The surface covered by the binder was a patchwork of loops, helices and short stretches of strand, where hydrophobic side chains and exposed backbone lay among charged residues. It belonged to a cytoplasmic protein from Oceanispirochaeta, and the sequence used may represent just one domain.

Target sequence: MKKVIIFAFQGEPVCFAHAMLNVLNMDEKGYETGLIIEGSACSLIGALNEPSHPQHKLYSKIISKGLLAGVCRACCHQMGTLEEAEAQGLPLLSDMAGHPPMEPWISKGYEVITL

The starting design was a helical minibinder of 94 residues: GKMKKLKEELEKALESLKAEFERRGKEKEAEFADQAVKQKKPLADKVDMKEILLNLKRRARVIEIYVSKELANEVLKIEEKFLAKYEKIDAELN

Predicted complex (target, then binder):
């Protein structure tokens, strides 16, 4: 079984769209995969949840398929989206000084890709 | 119908799991059990039981990685139980 976890750091909408598209493509191909939202990408979660947003359907598909592994608590706080993440019921990850460490995925045999 | 009742039973099972870990003073586990209940709510009106169960199964993987093996196993037990119930109901409807 191929195992890939994608950490999306970039708040640029095109970069983030590619992170979502690759997770969906890998899932379709039978990978064990998921998405972690980090860095300035944490600023996007409010806008992405609006039905009028061009990437809303893609974001909703990631969530409905259980492919969102989590969001960084510290980065959501820094970006001003912590309350939005809580309101959406998103998994808030904080084990490494408020951030999700990458190492546990590596020890479980995942390839880690950052976008 | 039967599917709505099954969803309600699942919610009660997850709330009971949250409460169990709260009583044991395991705050991190209780928080993640609570998130498992709430994650479906932003899309709940359009998310079916199969998607909810897939979410739980994938959630248990994250829980094992970041929280505890004990909570992950309890979530998986709930997922397995309710998947079996879902499949029986789905087979009756089709």
């Amino acid at each position: 079984m191929k195992k890939v976890i994608i950490f999306a750091f970039q708040g640029e909408p095109v970069c983030f769209a590619h992170a979502m598209l690759n997770v969906l493509n890998m899932d379709e191909k039978g990978y064990e995969t998921g998405l972690i939202i980090e860095g300035s990408a944490c600023s996007l979660i409010g806008a992405l949840n609006e039905p009028s947003h061009p990437q809303h359907k893609l974001y909703s598909k990631i969530i409905s398929k259980g492919l969102l592994a989590g969001v960084c608590r510290a980065c959501c706080h820094q970006m001003g989206t912590l309350e939005e993440a809580e309101a959406q019921g998103l998994p808030l990850l904080s084990d490494m000084a408020g951030h999700p460490p990458m190492e546990p995925w590596i020890s479980k045999g995942y390839e880690v890709i950052t976008l | 119908g039967k599917m709505k009742k099954l969803k309600e039973e699942l919610e009660k099972a997850l709330e009971s799991l949250k409460a169990e870990f709260e009583r044991r003073g395991k705050e991190k586990e209780a928080e993640f059990a609570d998130q498992a209940v709430k994650q479906k709510k932003p899309l709940a009106d359009k998310v079916d039981m199969k998607e909810i169960l897939l979410n739980l199964k994938r959630r248990a993987r994250v829980i094992e990685i970041y929280v505890s093996k004990e909570l992950a196993n309890e979530v998986l037990k709930i997922e397995e139980k309710f998947l079996a119930k879902y499949e029986k109901i789905d087979a009756e409807l089709n």

All structures and binding effects described here were computed, and none was measured in an experiment.

The binder met the target with its second and third helices. The second ran from Lys28, beside the target's Asp95, to Leu43, beside the target's Ile63. The third stretched from Asn55, at the target's Gly66, to Tyr66, at the target's Trp105. Each candidate was made by mutating the best design so far and was compared with it. Mutations were carried forward only if they improved the prediction.

The first candidate changed Lys28 to Gly and was predicted to perform on a par with the starting design. Lys28, in the second helix, had formed a salt bridge with the target's Asp95. Glycine held no lasting contact, while the binder's Ile65 picked up one with the target's Lys108. The salt bridge therefore seemed dispensable, as exposed ion pairs often are, since water competes for both charges.

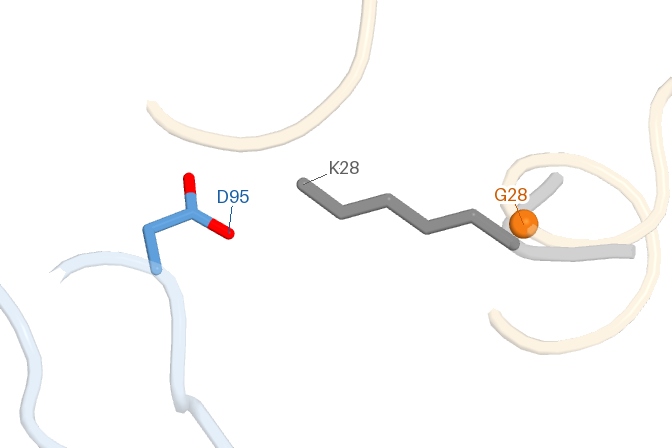
Lys28 to Gly near the target's Asp95, with the old side chain in gray, the new one in orange and target residues in blue. Throughout, dashed lines are the polar contacts of just the one model drawn; the description keeps to bonds found in a majority of the models.

Lys38 to Ile, in the same helix, gave a binder likely to be about as good as the starting design. The lysine had only grazed the target's Gln88 and Gly89, and the isoleucine settled against nothing. A hydrophobic side chain has little to offer unless it reaches a surface to bury.

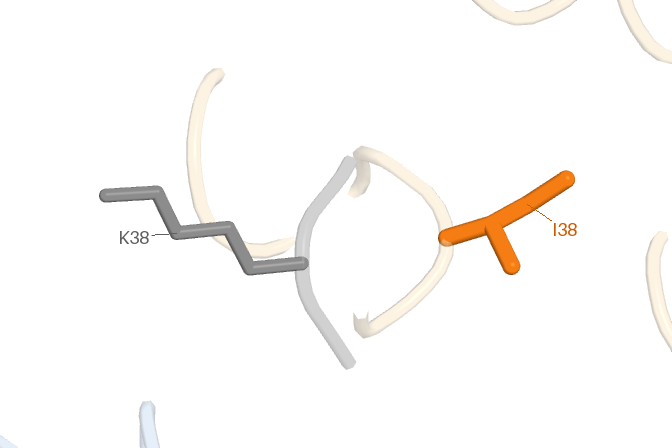
Lys38 to Ile, with the old binder laid onto the new pose and no target residue near enough to draw.

With Tyr66 to Asp, the binder was expected to bind far less tightly. This third-helix tyrosine had nestled among the target's Leu93, Pro100, Pro101 and Trp105, hydrogen bonding to Trp105 and to the backbone of Pro101. The mutant could not be placed reliably on the target. A short, charged aspartate probably could neither fill that hydrophobic hollow nor reach the same partners.

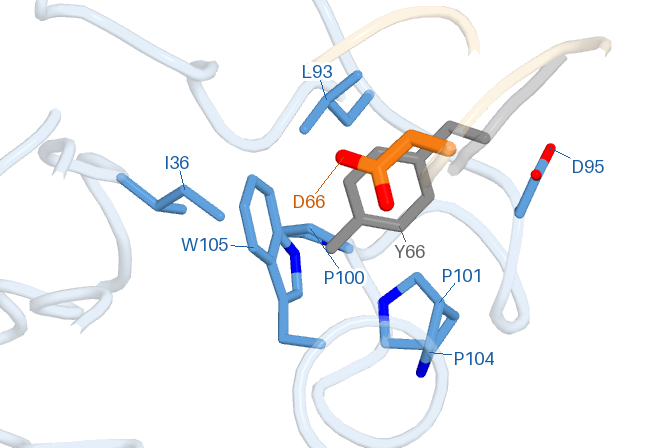
Tyr66 to Asp among target residues including Leu93, Pro100, Pro101 and Trp105.

The next candidate combined Arg58 to Phe with Tyr66 to Arg, and predicted binding was greatly diminished. Arg58, also in the third helix, had made a salt bridge with the target's Asp27, hydrogen bonded to the backbone of Lys65 and lain along Gly66 and Leu67. Again no trustworthy pose emerged. The pair removed a charge from a polar site and put one into a hydrophobic site, but the blame could not be divided.

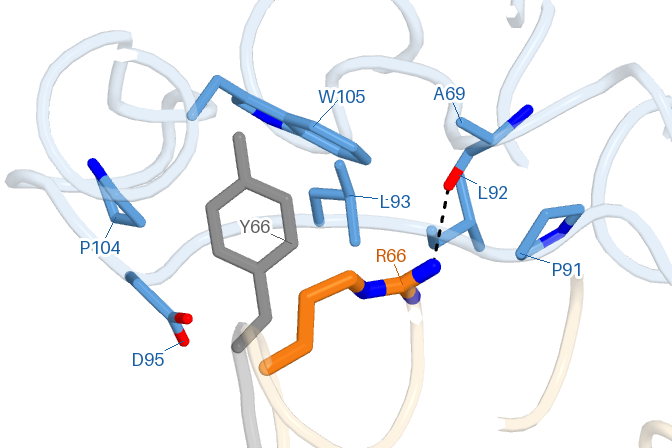
Tyr66 to Arg, with the target's Pro91, Leu93, Asp95 and Trp105 among the residues shown.

Against the target, the Ile65 to His form was predicted to perform worse than the starting design. Ile65, next to the binder's tyrosine, had rested on the target's Pro104 and Trp105. Histidine kept Trp105 and reached Lys108 but let go of the proline, suggesting that a branched, nonpolar side chain suited these rings better.

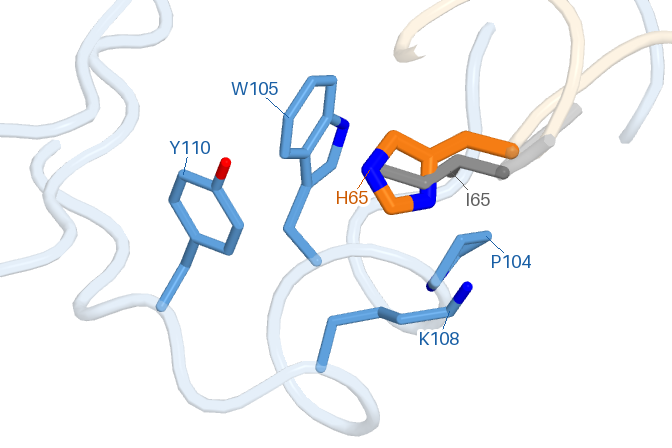
Ile65 to His beside the target's Pro104, Trp105, Lys108 and Tyr110.

Phe32 to His, in the second helix, made a likely better binder. Phenylalanine had leaned on the target's Leu93, whereas histidine merely brushed Leu92 and Leu93. Elsewhere, the binder's Arg59 gained a hydrogen bond to the backbone of the target's Leu68. The histidine's own contacts did not explain the gain, though a smaller, more polar ring may have let the binder settle differently. This candidate became the best design so far.

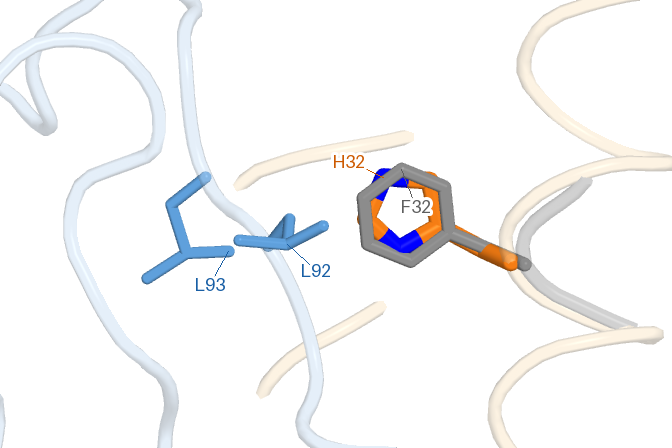
Phe32 to His next to the target's Leu92 and Leu93.

With Pro42 to Leu added, the binder was expected to bind more tightly. The proline, further along the second helix, had made no persistent contact, but leucine lay against the target's Gln88. The extra buried surface plausibly helped, and so might the restored backbone NH, which proline lacks and helices use for hydrogen bonding. Leu42 was carried forward alongside His32.

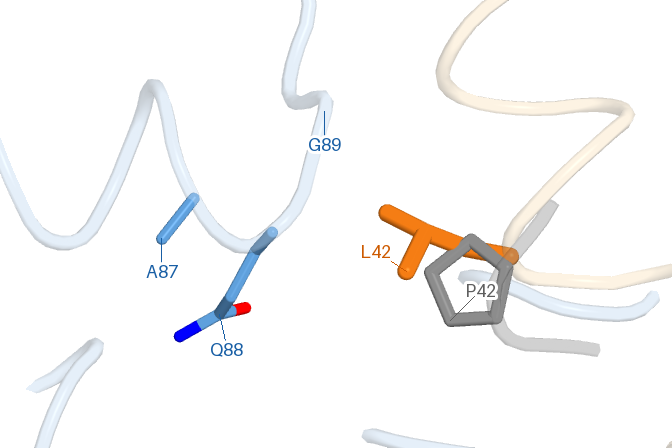
Pro42 to Leu by the target's Ala87, Gln88 and Gly89.

Mutating Gln39 to Phe preserved predicted binding. The glutamine, a turn before Leu42, had just skimmed the target's Gly89. The phenyl ring reached the target's Ile63, and the binder's Val47 met Ser64 on the target. These new contacts brought no net benefit, so the glutamine stayed.

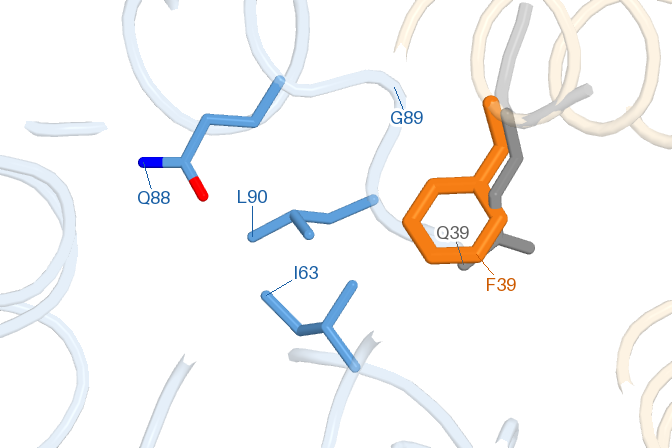
Gln39 to Phe near the target's Ile63, Gln88, Gly89 and Leu90.

The Arg58 to His form was predicted to perform worse than the best design so far. Histidine still touched the target's Gly66 but gave up the Asp27 salt bridge, the Lys65 backbone bond and the contact with Leu67. The binder's Arg61 also parted from the target's Glu32. Shorter and mostly neutral, histidine apparently lacked the reach and charge that this site favored.

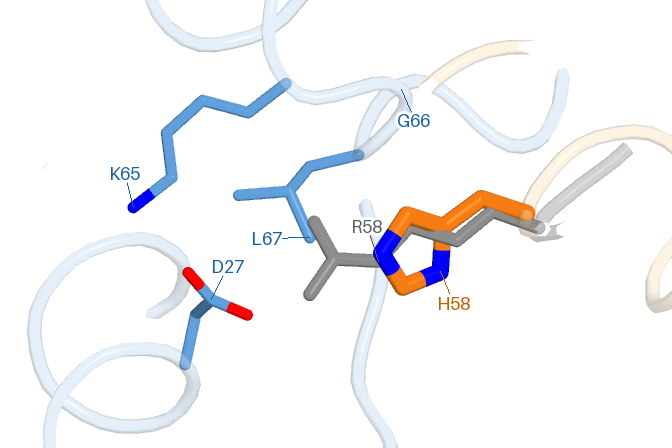
Arg58 to His with the target's Asp27, Lys65, Gly66 and Leu67.

Arg58 to Glu yielded a likely much poorer binder, for which no dependable pose was found. Glutamate would put a negative charge where arginine had paired with the target's Asp27, and it cannot donate a hydrogen bond to a backbone carbonyl. Repulsion may explain why reversing the charge cost more than histidine had.

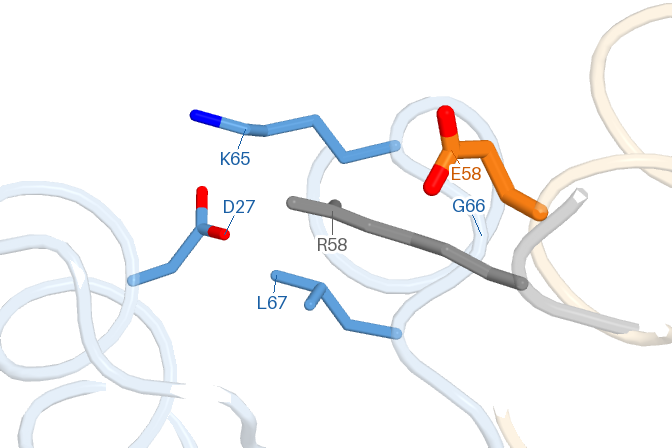
Arg58 to Glu facing the target's Asp27, Lys65, Gly66 and Leu67.

With Arg61 to Ala, the binder was expected to bind about as tightly as the best design so far. By then this third-helix arginine lay against the target's Glu32 in a salt bridge. Alanine lost that contact, while the binder's Lys38 came to rest on the target's Gly89. Arginines a single helical turn apart thus seemed to differ greatly in importance.

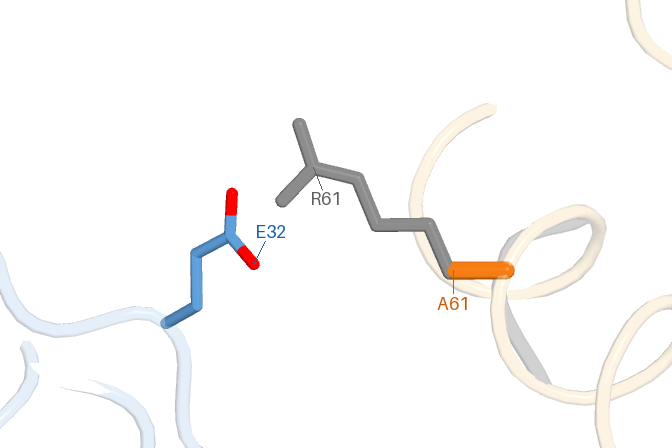
Arg61 to Ala beside the target's Glu32.

Mutating Lys28 to Arg sharply diminished predicted binding. Despite keeping the charge, arginine did not hold the salt bridge with the target's Asp95. Glycine had lost that bridge harmlessly, so the cause probably lay in a wider shift. The binder's Glu31, Gln35 and Leu42 came away from the target's Arg73, Pro91 and Gln88, respectively, while its Leu54 and Ile65 gained contacts. Why so mild a mutation should loosen the second helix was unclear.

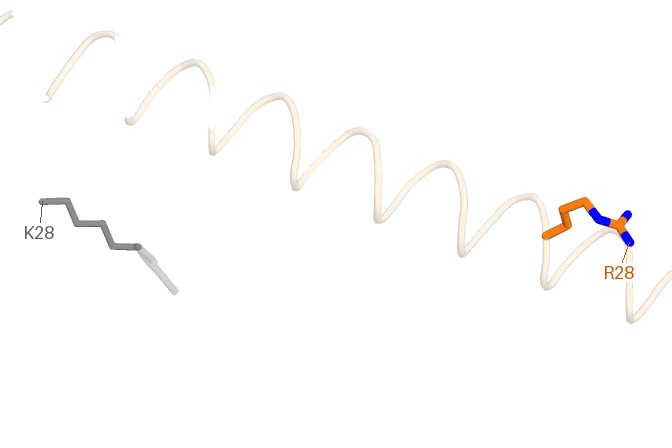
Lys28 to Arg, with the old binder superposed on the new pose and no target residue close enough to show.

A candidate carrying both Asn73 to Glu and Ala91 to Glu was predicted to perform better than the best design so far. Both positions lay in the binder's fourth helix and had no stable contact with the target before or after. Yet the binder's His32 now rested on the target's Pro91 and hydrogen bonded to the Leu92 backbone, and its Gln35 met the target's Gly89, while Arg61 drew back from the target's Glu32. The effect was presumably indirect, perhaps through overall charge or helix stability, and neither mutation could be credited alone. Both were kept.

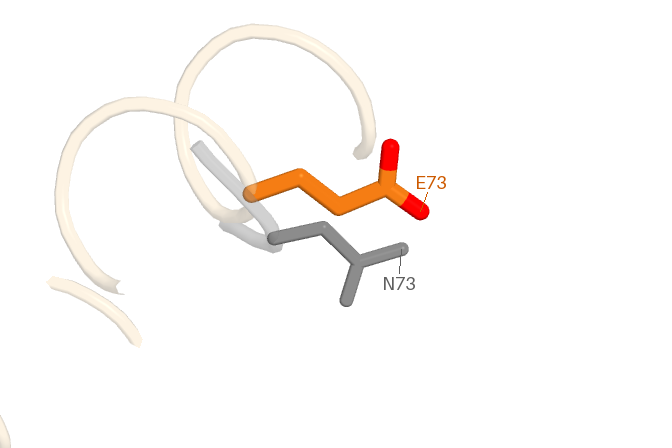
Asn73 to Glu in the binder, with no target residue within drawing range.

Lys38 to Thr produced a likely poorer binder. The lysine had lightly touched the target's Glu86 and Gly89, and threonine sat more firmly on Gly89. However, the binder's His32 lost its backbone bond to the target's Leu92, and its Gln39 and Ile65 slipped from the target's Gly89 and Lys108. Isoleucine, also uncharged and branched, had been tolerated here in the starting design, so a shift in the fit seemed a likelier cause than the missing charge.

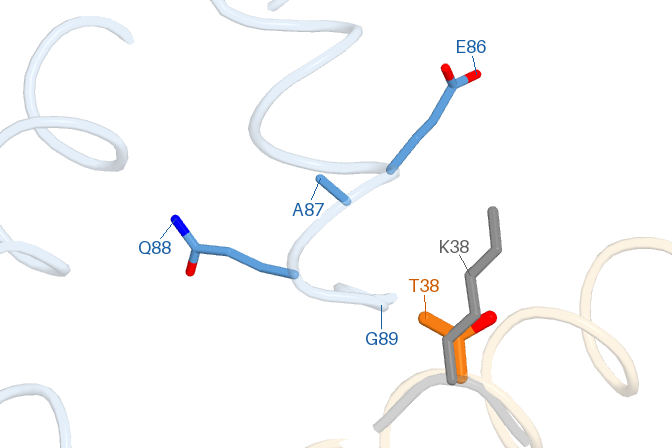
Threonine in place of Lys38, near the target's Glu86, Ala87, Gln88 and Gly89.

With His32 to Phe and Arg58 to Lys together, the binder was expected to bind less tightly. Phenylalanine touched the target's Pro91 and Leu93 but could not make histidine's bond to the Leu92 backbone. Lysine kept the target's Asp27, Gly66 and Leu67 but lacked arginine's bond to the Lys65 backbone. Since the first mutation undid an earlier gain, the decline could not be pinned on lysine.

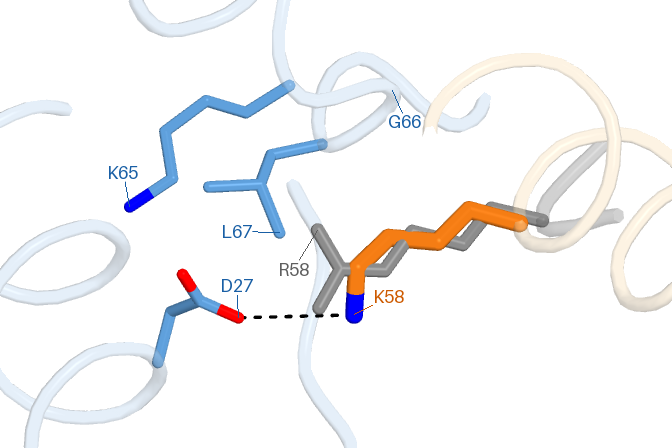
Arg58 to Lys alongside the target's Asp27, Lys65, Gly66 and Leu67.

Mutating Gln35 to Ile left predicted binding about the same. This second-helix glutamine had stretched along the target's Gly89, Leu90 and Pro91 and hydrogen bonded to the Leu92 backbone, whereas isoleucine retained only Pro91. The binder's Glu31 lost its salt bridge, but its His32 switched to a hydrogen bond with the target's Asp95, and its Gln39 and Leu42 found new contacts along the same target loop. The rearrangement apparently offset the losses.

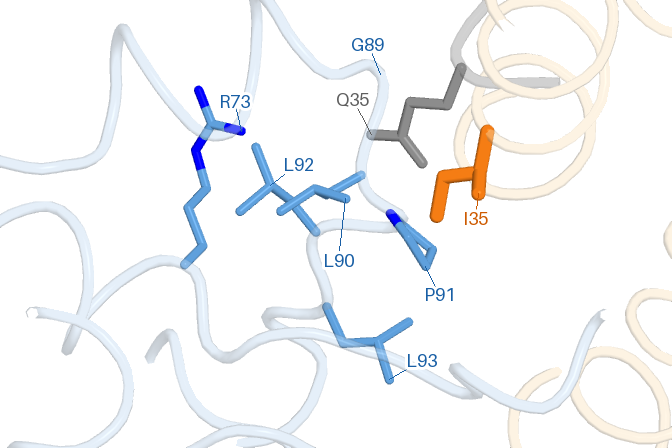
Gln35 to Ile with the target's Arg73 and the stretch from Gly89 to Leu93.

The Glu31 to Leu form was predicted to perform worse than the best design so far. Leucine replaced the salt bridge to the target's Arg73 with no lasting contact. The binder's His32 lost the target's Pro91 and Leu92, and its Gln35 lost Gly89, although its Arg59 gained bonds to the target backbone. Glutamate may have helped position the second helix, but the previous candidate had shed the same bridge without penalty, so that loss alone was an incomplete explanation.

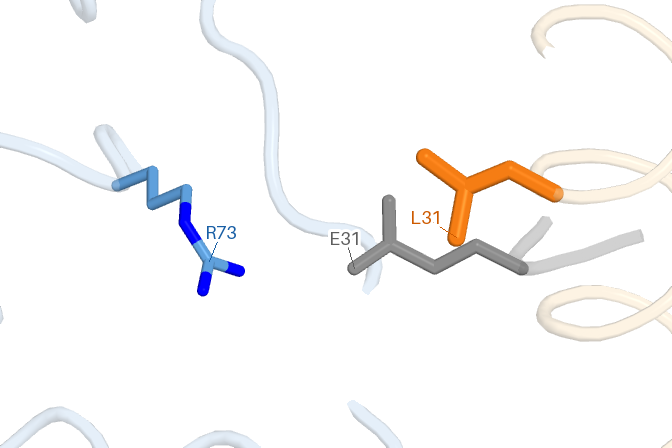
Glu31 to Leu opposite the target's Arg73.

Asn55 to Gln together with Ile65 to Asn gave a likely far poorer binder. Asn55 had hydrogen bonded to the backbone of the target's Ile63 and Ser64, and the longer glutamine kept the Ser64 bond but not the one to Ile63. At binder position 65, asparagine still touched the target's Pro104 and hydrogen bonded to Lys108, but abandoned Trp105. That echoed the earlier result with histidine, though either mutation could have contributed.

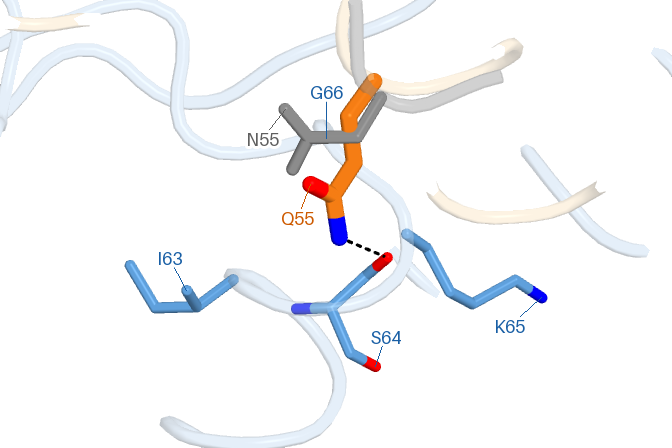
Asn55 to Gln along the target's Ile63, Ser64, Lys65 and Gly66.

The best design overall carried Phe32 to His, Pro42 to Leu, Asn73 to Glu and Ala91 to Glu. It was predicted to bind far better than the starting design, with a confidently modelled interface.

Final sequence: GKMKKLKEELEKALESLKAEFERRGKEKEAEHADQAVKQKKLLADKVDMKEILLNLKRRARVIEIYVSKELAEEVLKIEEKFLAKYEKIDEELN

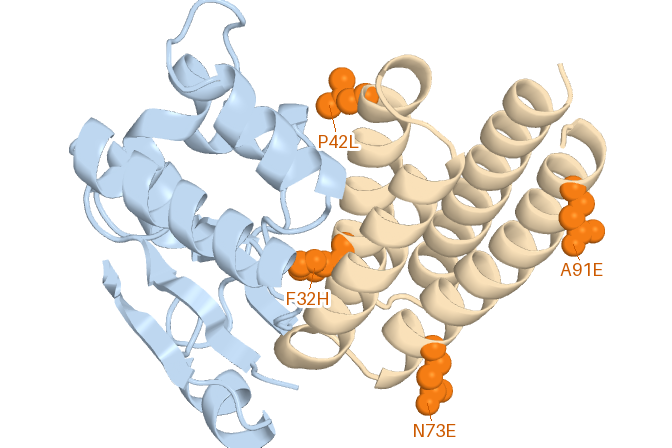
The whole final complex, with the target in pale blue, the binder in pale orange and side chains that differ from the start as orange spheres.

For this target, the predictions favored a binder anchored by its third helix. They called for tyrosine at binder position 66, filling the hollow lined by the target's Ile36, Leu93, Pro100, Pro101 and Trp105, and a nonpolar isoleucine at 65 covering the target's Pro104 and Trp105. At 58 they preferred arginine, long and positive enough to engage both the target's Asp27 and its Lys65 backbone. Asparagine at 55 also bonded to the target backbone, though it was never changed alone.

In the second helix, the predictions favored glutamate at 31, histidine over phenylalanine at 32, and leucine over proline at 42. The paired glutamates at binder positions 73 and 91 helped from outside the interface. Positions 35, 39 and 61 each accepted a nonpolar replacement without gain. The changes to avoid were a charge in place of Tyr66, a polar residue in place of Ile65, a shorter or acidic one in place of Arg58, and leucine at 31. Arginine at 28 and threonine at 38 were also disfavored, apparently because they disturbed contacts beyond their own.